A phenylalanine near the end of a helix is the landmark of this site on the target, a DUF2383 domain-containing protein from Gammaproteobacteria. The starting design, a 64-residue minibinder, lays two helices along the largely hydrophobic surface leading up to that ring. Every structure and binding outcome here is a computer prediction, not a measurement.

Target sequence: MMQEQHMLMDERLVALNTVLGHCRELAELYGGDRMAVDAQSKALFDDCARAHDRFADELATEIRRQGDLPAEEDPERLGVERLVADVKSFFSPRREASLAETFAEIESRLDQALGAARAQVDAPMDQLLAQHQAAVRRHLDALKQIGDEQGAND

Starting binder: SSRRRRMIRSLLRKLRRLLAALQREFEAVARHKNRRYRKERTKRIRSRIRQVERLLPRVAAAAQ

Co-folded model of the target and the binder:
């Protein structure tokens, strides 16, 4: 009993904190003021940043409500990822498409992490994760459109 | 152009500043008492140092 509860909480908490980490990463990357991109792409990226930031706060609150501690972000890691994205964007002739491709890779990892976390939780938490997974899939569709439009216009 | 050159030089300065900060944080974390925390954090910091170091030559060349 104690060993099974300990293993379940460890696995569940690890899965939830993986989701939380990806959301914090995406909120940081989407929400940069470093991006000289068109207004439509910037509006989408800002909306995606807000969605991940709001969900990360909701998830962290729910983890605490269940008696656990949500993982803290490492500011140095996020600063590196932000600057790496800025450098890649600087050298890309297709800034919006390059950024969209990068964000889509991370959104896809988040989708997989959400699926794995949903297998570990019961109904109240599952519904919260499912809502955000639907948002992630909408983000992926919108990011794909940016890539397709950039290619077609050139 | 001069605007693009200023931008890449700014990125180079930011990369160098970030590398120095990561190295400082690596040293601070290496002295932490909790072994599991220390091991996990230094592994992550080292990975980020390598990322920055891989970008530096390209950015430095572009900034000349």
């Amino acid at each position: 009993m104690m060993q099974e509860q300990h293993m379940l909480m460890d696995e569940r908490l690890v899965a939830l904190n993986t989701v939380l980490g990806h959301c914090r990463e995406l909120a940081e990357l989407y929400g940069g003021d470093r991006m000289a991109v068109d207004a439509q792409s910037k509006a989408l990226f800002d909306d995606c940043a807000r969605a991940h930031d709001r969900f990360a706060d909701e998830l962290a609150t729910e983890i605490r409500r269940q008696g656990d501690l949500p993982a803290e972000e490492d500011p140095e890691r996020l600063g590196v990822e932000r600057l790496v994205a800025d450098v890649k964007s600087f050298f890309s002739p297709r800034r919006e498409a390059s950024l969209a491709e990068t964000f889509a890779e991370i959104e896809s990892r988040l989708d997989q992490a959400l699926g794995a976390a949903r297998a570990q939780v019961d109904a109240p938490m599952d519904q919260l994760l499912a809502q955000h997974q639907a948002a992630v899939r909408r983000h992926l569709d919108a990011l794909k459109q940016i890539g397709d439009e950039q290619g077609a216009n050139d | 152009s001069s605007r693009r050159r200023r931008m890449i030089r700014s990125l180079l300065r930011k990369l160098r500043r970030l590398l120095a900060a990561l190295q400082r944080e690596f040293e601070a974390v290496a002295r932490h008492k909790n072994r599991r925390y220390r091991k996990e954090r230094t592994k992550r910091i080292r990975s980020r140092i390598r990322q920055v170091e891989r970008l530096l030559p390209r950015v430095a060349a572009a900034a000349q």

The landmark is the target's Phe90, which meets Arg4, Met7, Ile8 and Leu11 on the binder's first helix. The second helix covers the target's Val80, Val84, Val87 and Phe91. Each round mutates the baseline, the best design so far, and is judged against it.

## Round 1: L18M

Q: What's L18M likely to do to binding?

A: Likely enhance it. On the binder's first helix, Leu18 rests against the target's Val80 and Leu83. Methionine keeps both and reaches the target's Gly79, while binder Met7 picks up target Met35. A flexible, unbranched chain may settle better over the space a glycine leaves. L18M joins the baseline.

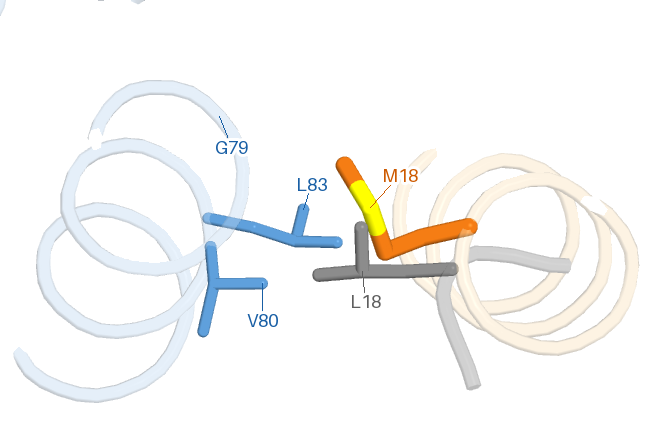
L18M with the old side chain in gray, the new one in orange, and target residues Gly79, Val80 and Leu83 in blue. Dashes in these pictures mark polar contacts in a single prediction; the text counts only contacts that most of the models share.

## Round 2: R4V+L22R

Q: Would R4V+L22R be a step backward for this binder?

A: Yes, predicted binding worsens sharply. On the first helix, binder Arg4 lies against target Phe90 and hydrogen-bonds to its backbone, while binder Leu22 touches target Glu76. The variant cannot be placed reliably, so its contacts are unknown, and neither mutation can be blamed alone.

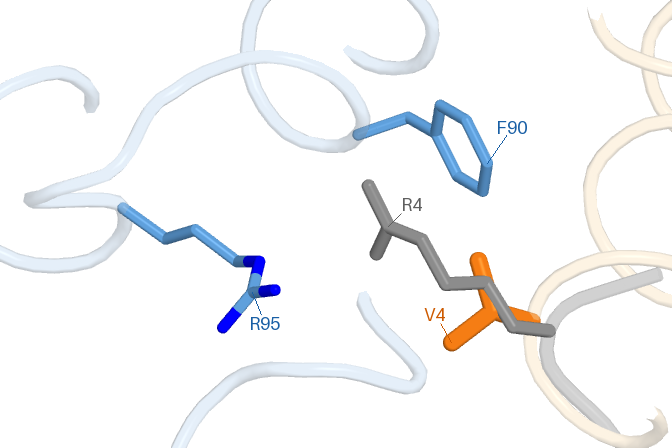
R4V overlaid on the earlier design's pose, beside target Phe90 and Arg95.

## Round 3: A62M

Q: Is A62M tolerated without loss of affinity?

A: No, much of the predicted affinity is lost. Ala62, near the end of the binder's second helix, sits against target Phe91. Methionine yields no trustworthy arrangement of the complex, perhaps because there is little room beside the ring.

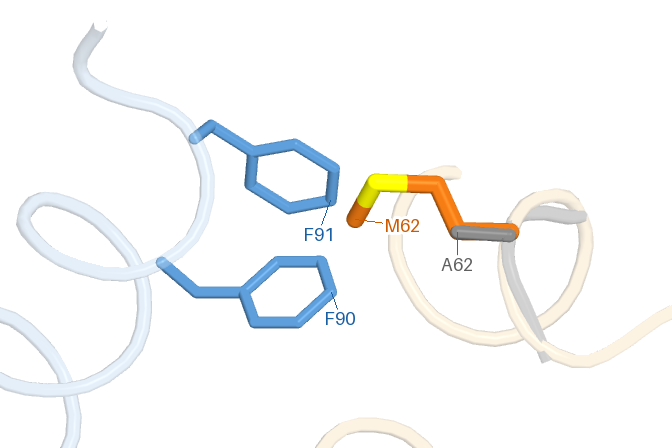
A62M overlaid on the earlier design's pose, beside target Phe90 and Phe91.

## Round 4: L15I

Q: Does L15I loosen the binder's hold on the target?

A: Yes, the modelled hold is far weaker. Leu15, on the binder's first helix, contacts target Leu83, but with isoleucine the docking becomes uncertain. These side chains are the same size, so shape is the likely issue: isoleucine branches closer to the backbone and suits a helix less well.

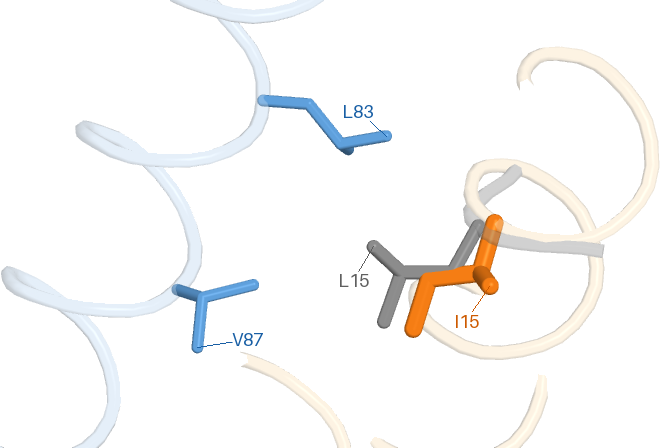
L15I overlaid on the earlier design's pose, beside target Leu83 and Val87.

## Round 5: S10Y

Q: What's S10Y likely to do to binding?

A: Likely strengthen it. Neither serine nor tyrosine at this spot on the binder's first helix touches the target consistently, so the contacts don't explain the gain. S10Y is carried forward.

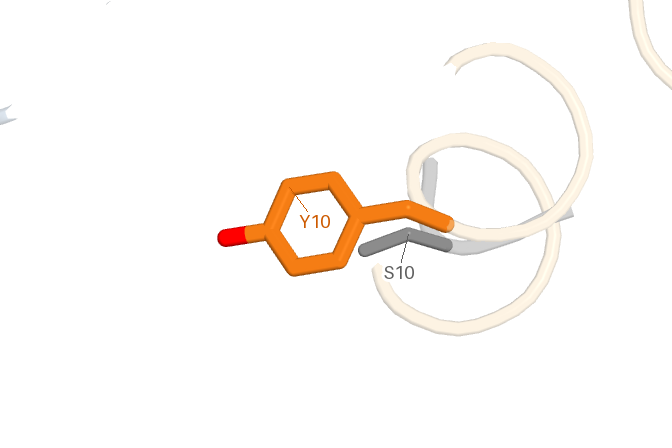
S10Y, with no target residue close enough to draw.

## Round 6: A62L

Q: Would A62L set this binder back?

A: Yes, a long way in predicted binding. Binder Ala62 nestles against target Phe91, whereas the leucine variant finds no convincing fit. With methionine faring similarly, the position appears to need something small.

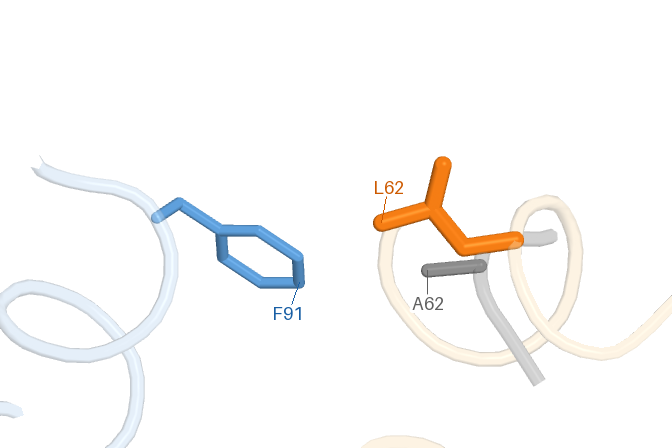
A62L beside target Phe91.

## Round 7: R48D

Q: Is R48D tolerated without loss of affinity?

A: No, computed affinity falls. In the baseline, Arg48 on the binder's second helix forms a salt bridge with target Asp74 and leans on target Arg77. Aspartate instead pairs with Arg77 and touches target Val80. Elsewhere, binder Leu15 and Leu22 gain contacts, while binder Val59 loses target Val87. The new bridge may not repay the cost of a negative charge near the target's Asp74 and Glu76.

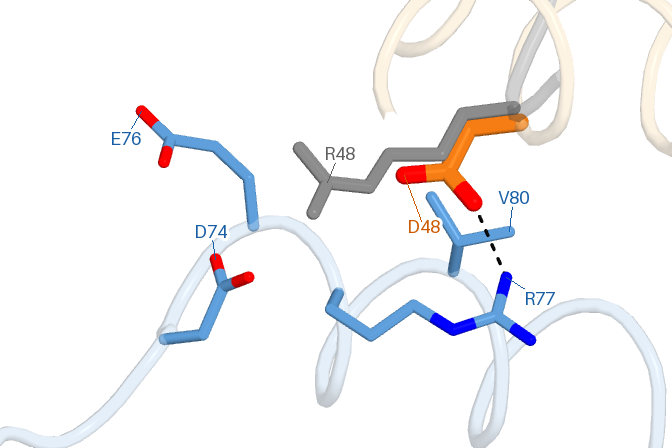
R48D with target Asp74, Glu76, Arg77 and Val80.

## Round 8: R4I

Q: Does R4I reduce how well the binder holds on?

A: Yes, the predicted hold is reduced. Binder Arg4 lies against target Phe90, which isoleucine only grazes. Target Val87 also trades binder Val59 for Leu15. Arginine's long chain probably reaches the ring better than a short, branched one can.

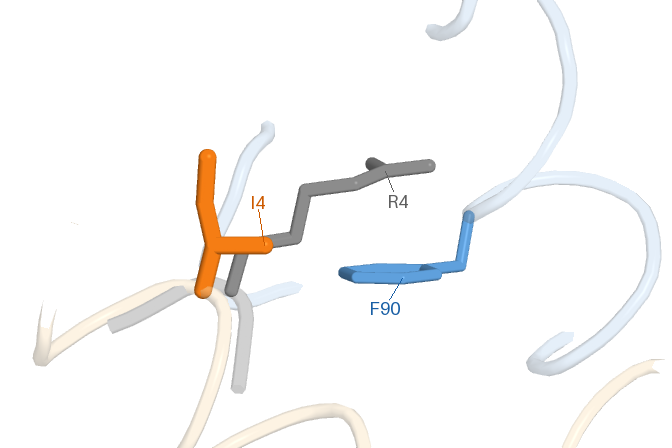
R4I beside target Phe90.

## Round 9: M18Y

Q: How is M18Y likely to affect binding?

A: It is expected to diminish it. Binder Met18 now touches the target's Gly79 and Val80, and tyrosine adds the target's Leu83, so lost contact is not the explanation. A rigid ring may simply fit this patch less comfortably than pliable methionine.

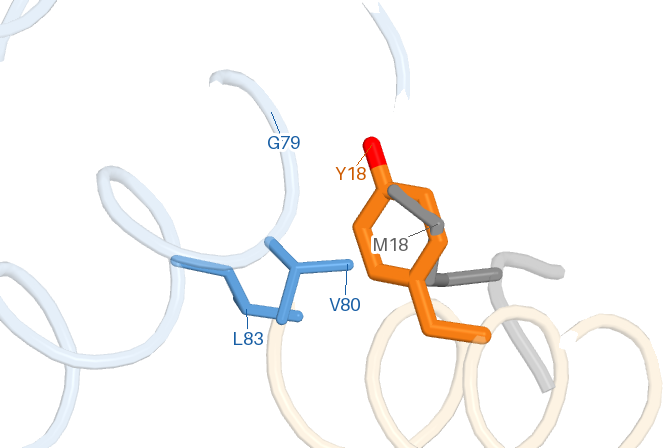
M18Y with target Gly79, Val80 and Leu83.

## Round 10: R48E

Q: Would R48E be a step backward?

A: Yes, modelled binding worsens greatly. The mutation removes the binder arginine that pairs with target Asp74, and no dependable complex emerges. Together with R48D, this suggests that the target's nearby acidic residues disfavor another negative charge.

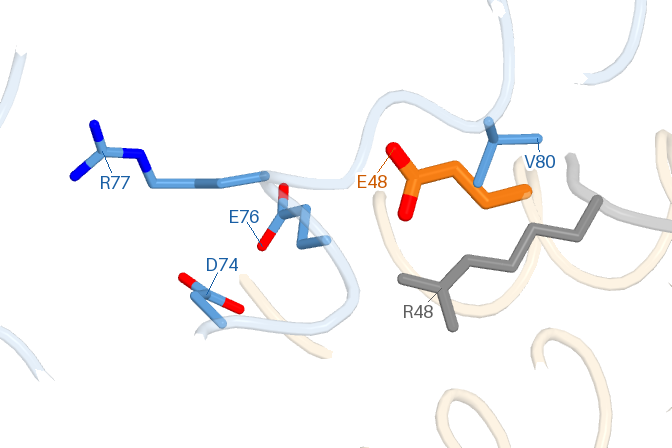
R48E with target Asp74, Glu76, Arg77 and Val80.

## Round 11: V52Q

Q: Can the binder take V52Q without losing affinity?

A: No, predicted affinity drops steeply. Val52, on the binder's second helix, just brushes target Val80. Glutamine skims the target's Val80, Leu83 and Val84, and neighboring binder Gln51 also meets Val84. Such light contacts hardly explain so large a loss, though a polar amide may be costly against this greasy surface.

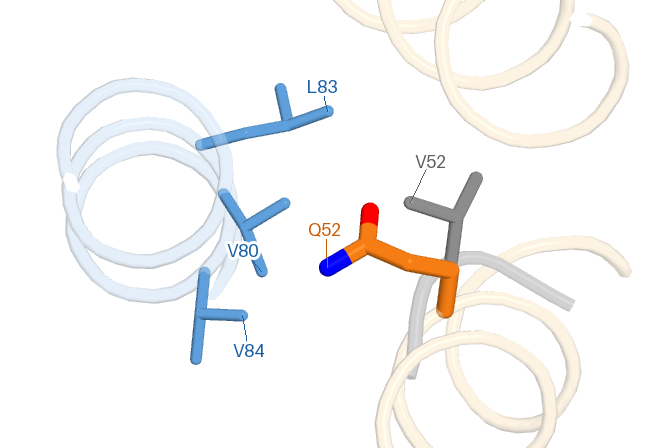
V52Q with target Val80, Leu83 and Val84.

## Round 12: V59F

Q: Does V59F weaken the binder's grip?

A: Yes, the computed grip is much weaker. Val59, on the binder's second helix, fits against the target's Val87 and Phe91. With phenylalanine, it is unclear where the binder sits. As at position 62, extra bulk probably crowds this end of the interface.

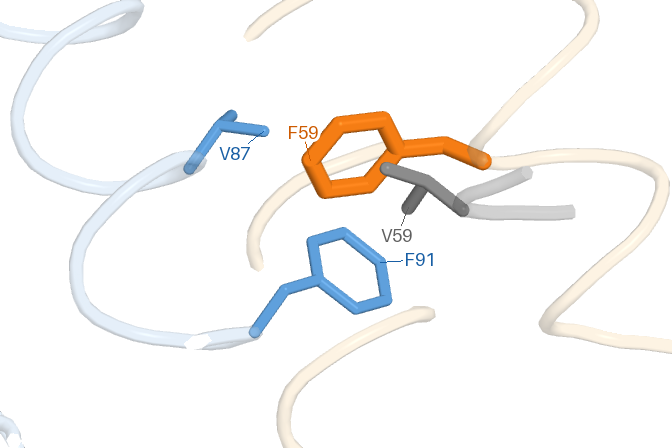
V59F with target Val87 and Phe91.

## Round 13: M7D

Q: What's M7D likely to do to binding?

A: Likely enhance it. Met7, on the binder's first helix, touches the target's Met35 and Phe90. Aspartate keeps both and adds a salt bridge to target Arg95, a plausible source of the gain.

Binder Tyr10 now engages a target loop too, resting on Asp33 and hydrogen-bonding to the backbone of Arg34. These additions seem to outweigh binder Arg3 coming near the similarly charged Arg95. M7D enters the baseline.

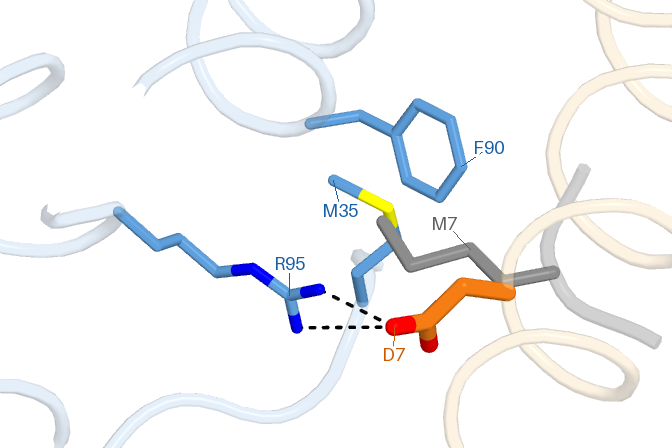
M7D with target Met35, Phe90 and Arg95.

## Round 14: E25H+Q51I

Q: Would E25H+Q51I be a step backward?

A: No, it is a predicted step forward. On the first helix, binder Glu25 puts a negative charge against target Glu76. Histidine keeps the contact and replaces that repulsion with a hydrogen bond. On the second helix, binder position 51 touches target Val80 before and after, but isoleucine offers a hydrophobic partner. Either mutation could be responsible, and both are kept.

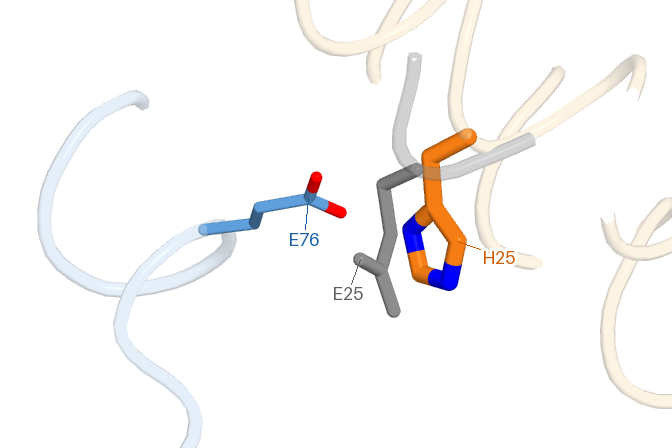
E25H beside target Glu76.

## Round 15: R48M

Q: Is R48M tolerated without loss of affinity?

A: Yes, predicted affinity is about unchanged. Methionine gives up binder Arg48's salt bridge to target Asp74 and lies along the target's Glu76, Arg77 and Val80. Packing apparently can substitute for the bridge, which points to negative charge as the trouble with aspartate and glutamate. The baseline retains Arg48.

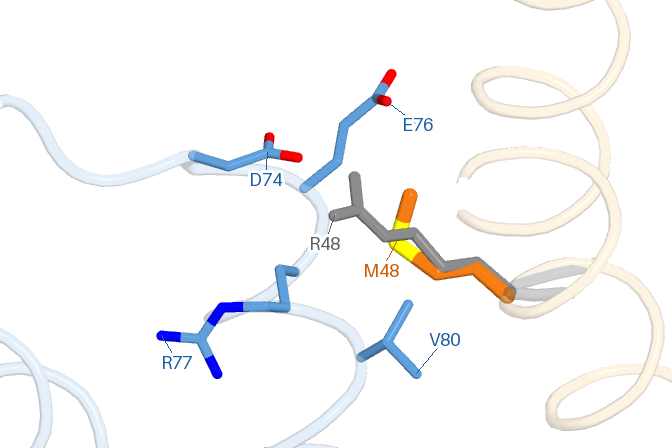
R48M with target Asp74, Glu76, Arg77 and Val80.

## Round 16: D7Q

Q: Does D7Q reduce the binder's hold on the target?

A: Yes, the modelled hold weakens. Like binder Asp7, glutamine touches the target's Met35 and Phe90, but it lacks the salt bridge to Arg95. Binder Tyr10 also lets go of the target's Asp33 and Arg34. Polarity alone seems a poor replacement for the charge.

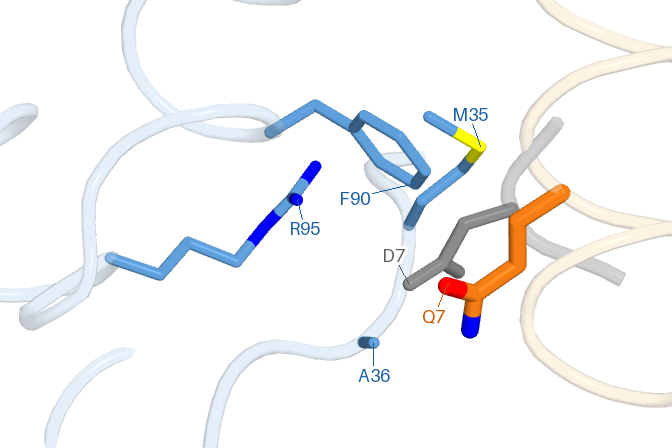
D7Q with target Met35, Ala36, Phe90 and Arg95.

## Round 17: Y10V

Q: What's Y10V likely to do to binding?

A: Likely diminish it. By now, binder Tyr10 spreads across the target's Asp33, Arg34 and Met35 and hydrogen-bonds to the Asp33 backbone. Valine makes no lasting contact, presumably because it is too short. Binder Lys14 bonds to that backbone instead, apparently without making up the difference.

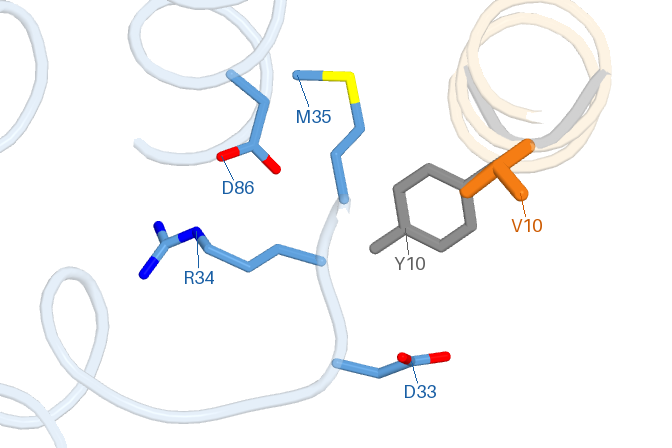
Y10V with target Asp33, Arg34, Met35 and Asp86.

## Round 18: D7I

Q: Would D7I set this binder back?

A: Yes, predicted binding worsens. Isoleucine keeps binder Asp7's contacts with the target's Met35 and Phe90 and adds Ala36. Binder Arg3 also reaches Ala36, and binder Ile8 meets target Phe91. Yet the bridge to target Arg95 disappears, and binder Tyr10 again releases the target's Asp33 and Arg34. Aspartate outperforms methionine, glutamine and isoleucine here, suggesting that charge matters more than extra packing.

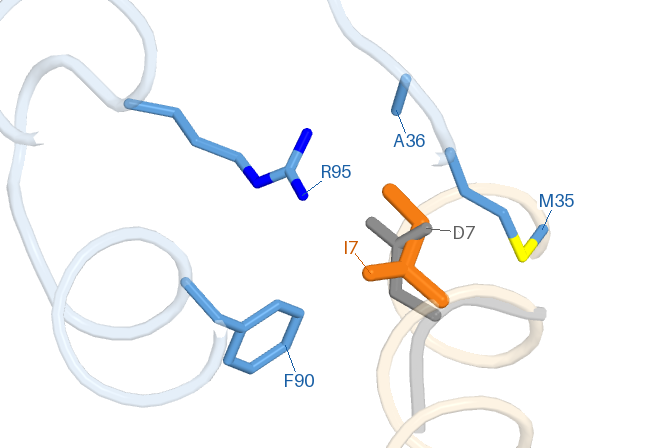
D7I with target Met35, Ala36, Phe90 and Arg95.

## What this target wants

The best design carries M7D+S10Y+L18M+E25H+Q51I. It is predicted to bind far better than the start, with a confidently modelled interface.

Final binder: SSRRRRDIRYLLRKLRRMLAALQRHFEAVARHKNRRYRKERTKRIRSRIRIVERLLPRVAAAAQ

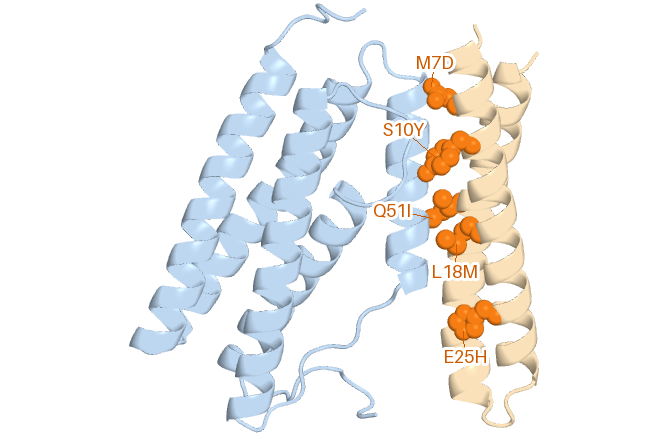
The whole final complex, with the target in pale blue, the binder in pale orange, and side chains that differ from the start as orange spheres.

The predictions favor a closely fitted hydrophobic face along the target helix from Gly79 to Phe91. The binder's first helix supplies Ile8, Leu11, Leu15 and a flexible Met18, while its second supplies Ile51, Val52, Leu55 and the compact Val59 and Ala62.

Around that core, they favor specific partners on the binder: a long arginine at position 4 for target Phe90, an aspartate at 7 for target Arg95, and a tyrosine at 10 for the target's Asp33 to Met35 loop. Binder His25, facing target Glu76, also looks suitable, though it is tested only together with Ile51. Binder position 48 accepts arginine or methionine.

The binder changes that the predictions disfavor are added bulk at 59 or 62, isoleucine at 15, tyrosine at 18, glutamine at 52, short branched side chains at 4 or 10, and a neutral residue at 7. Negative charge has to suit its surroundings: it is favored at 7, beside the target's Arg95, and best avoided at 48, near the target's Asp74 and Glu76.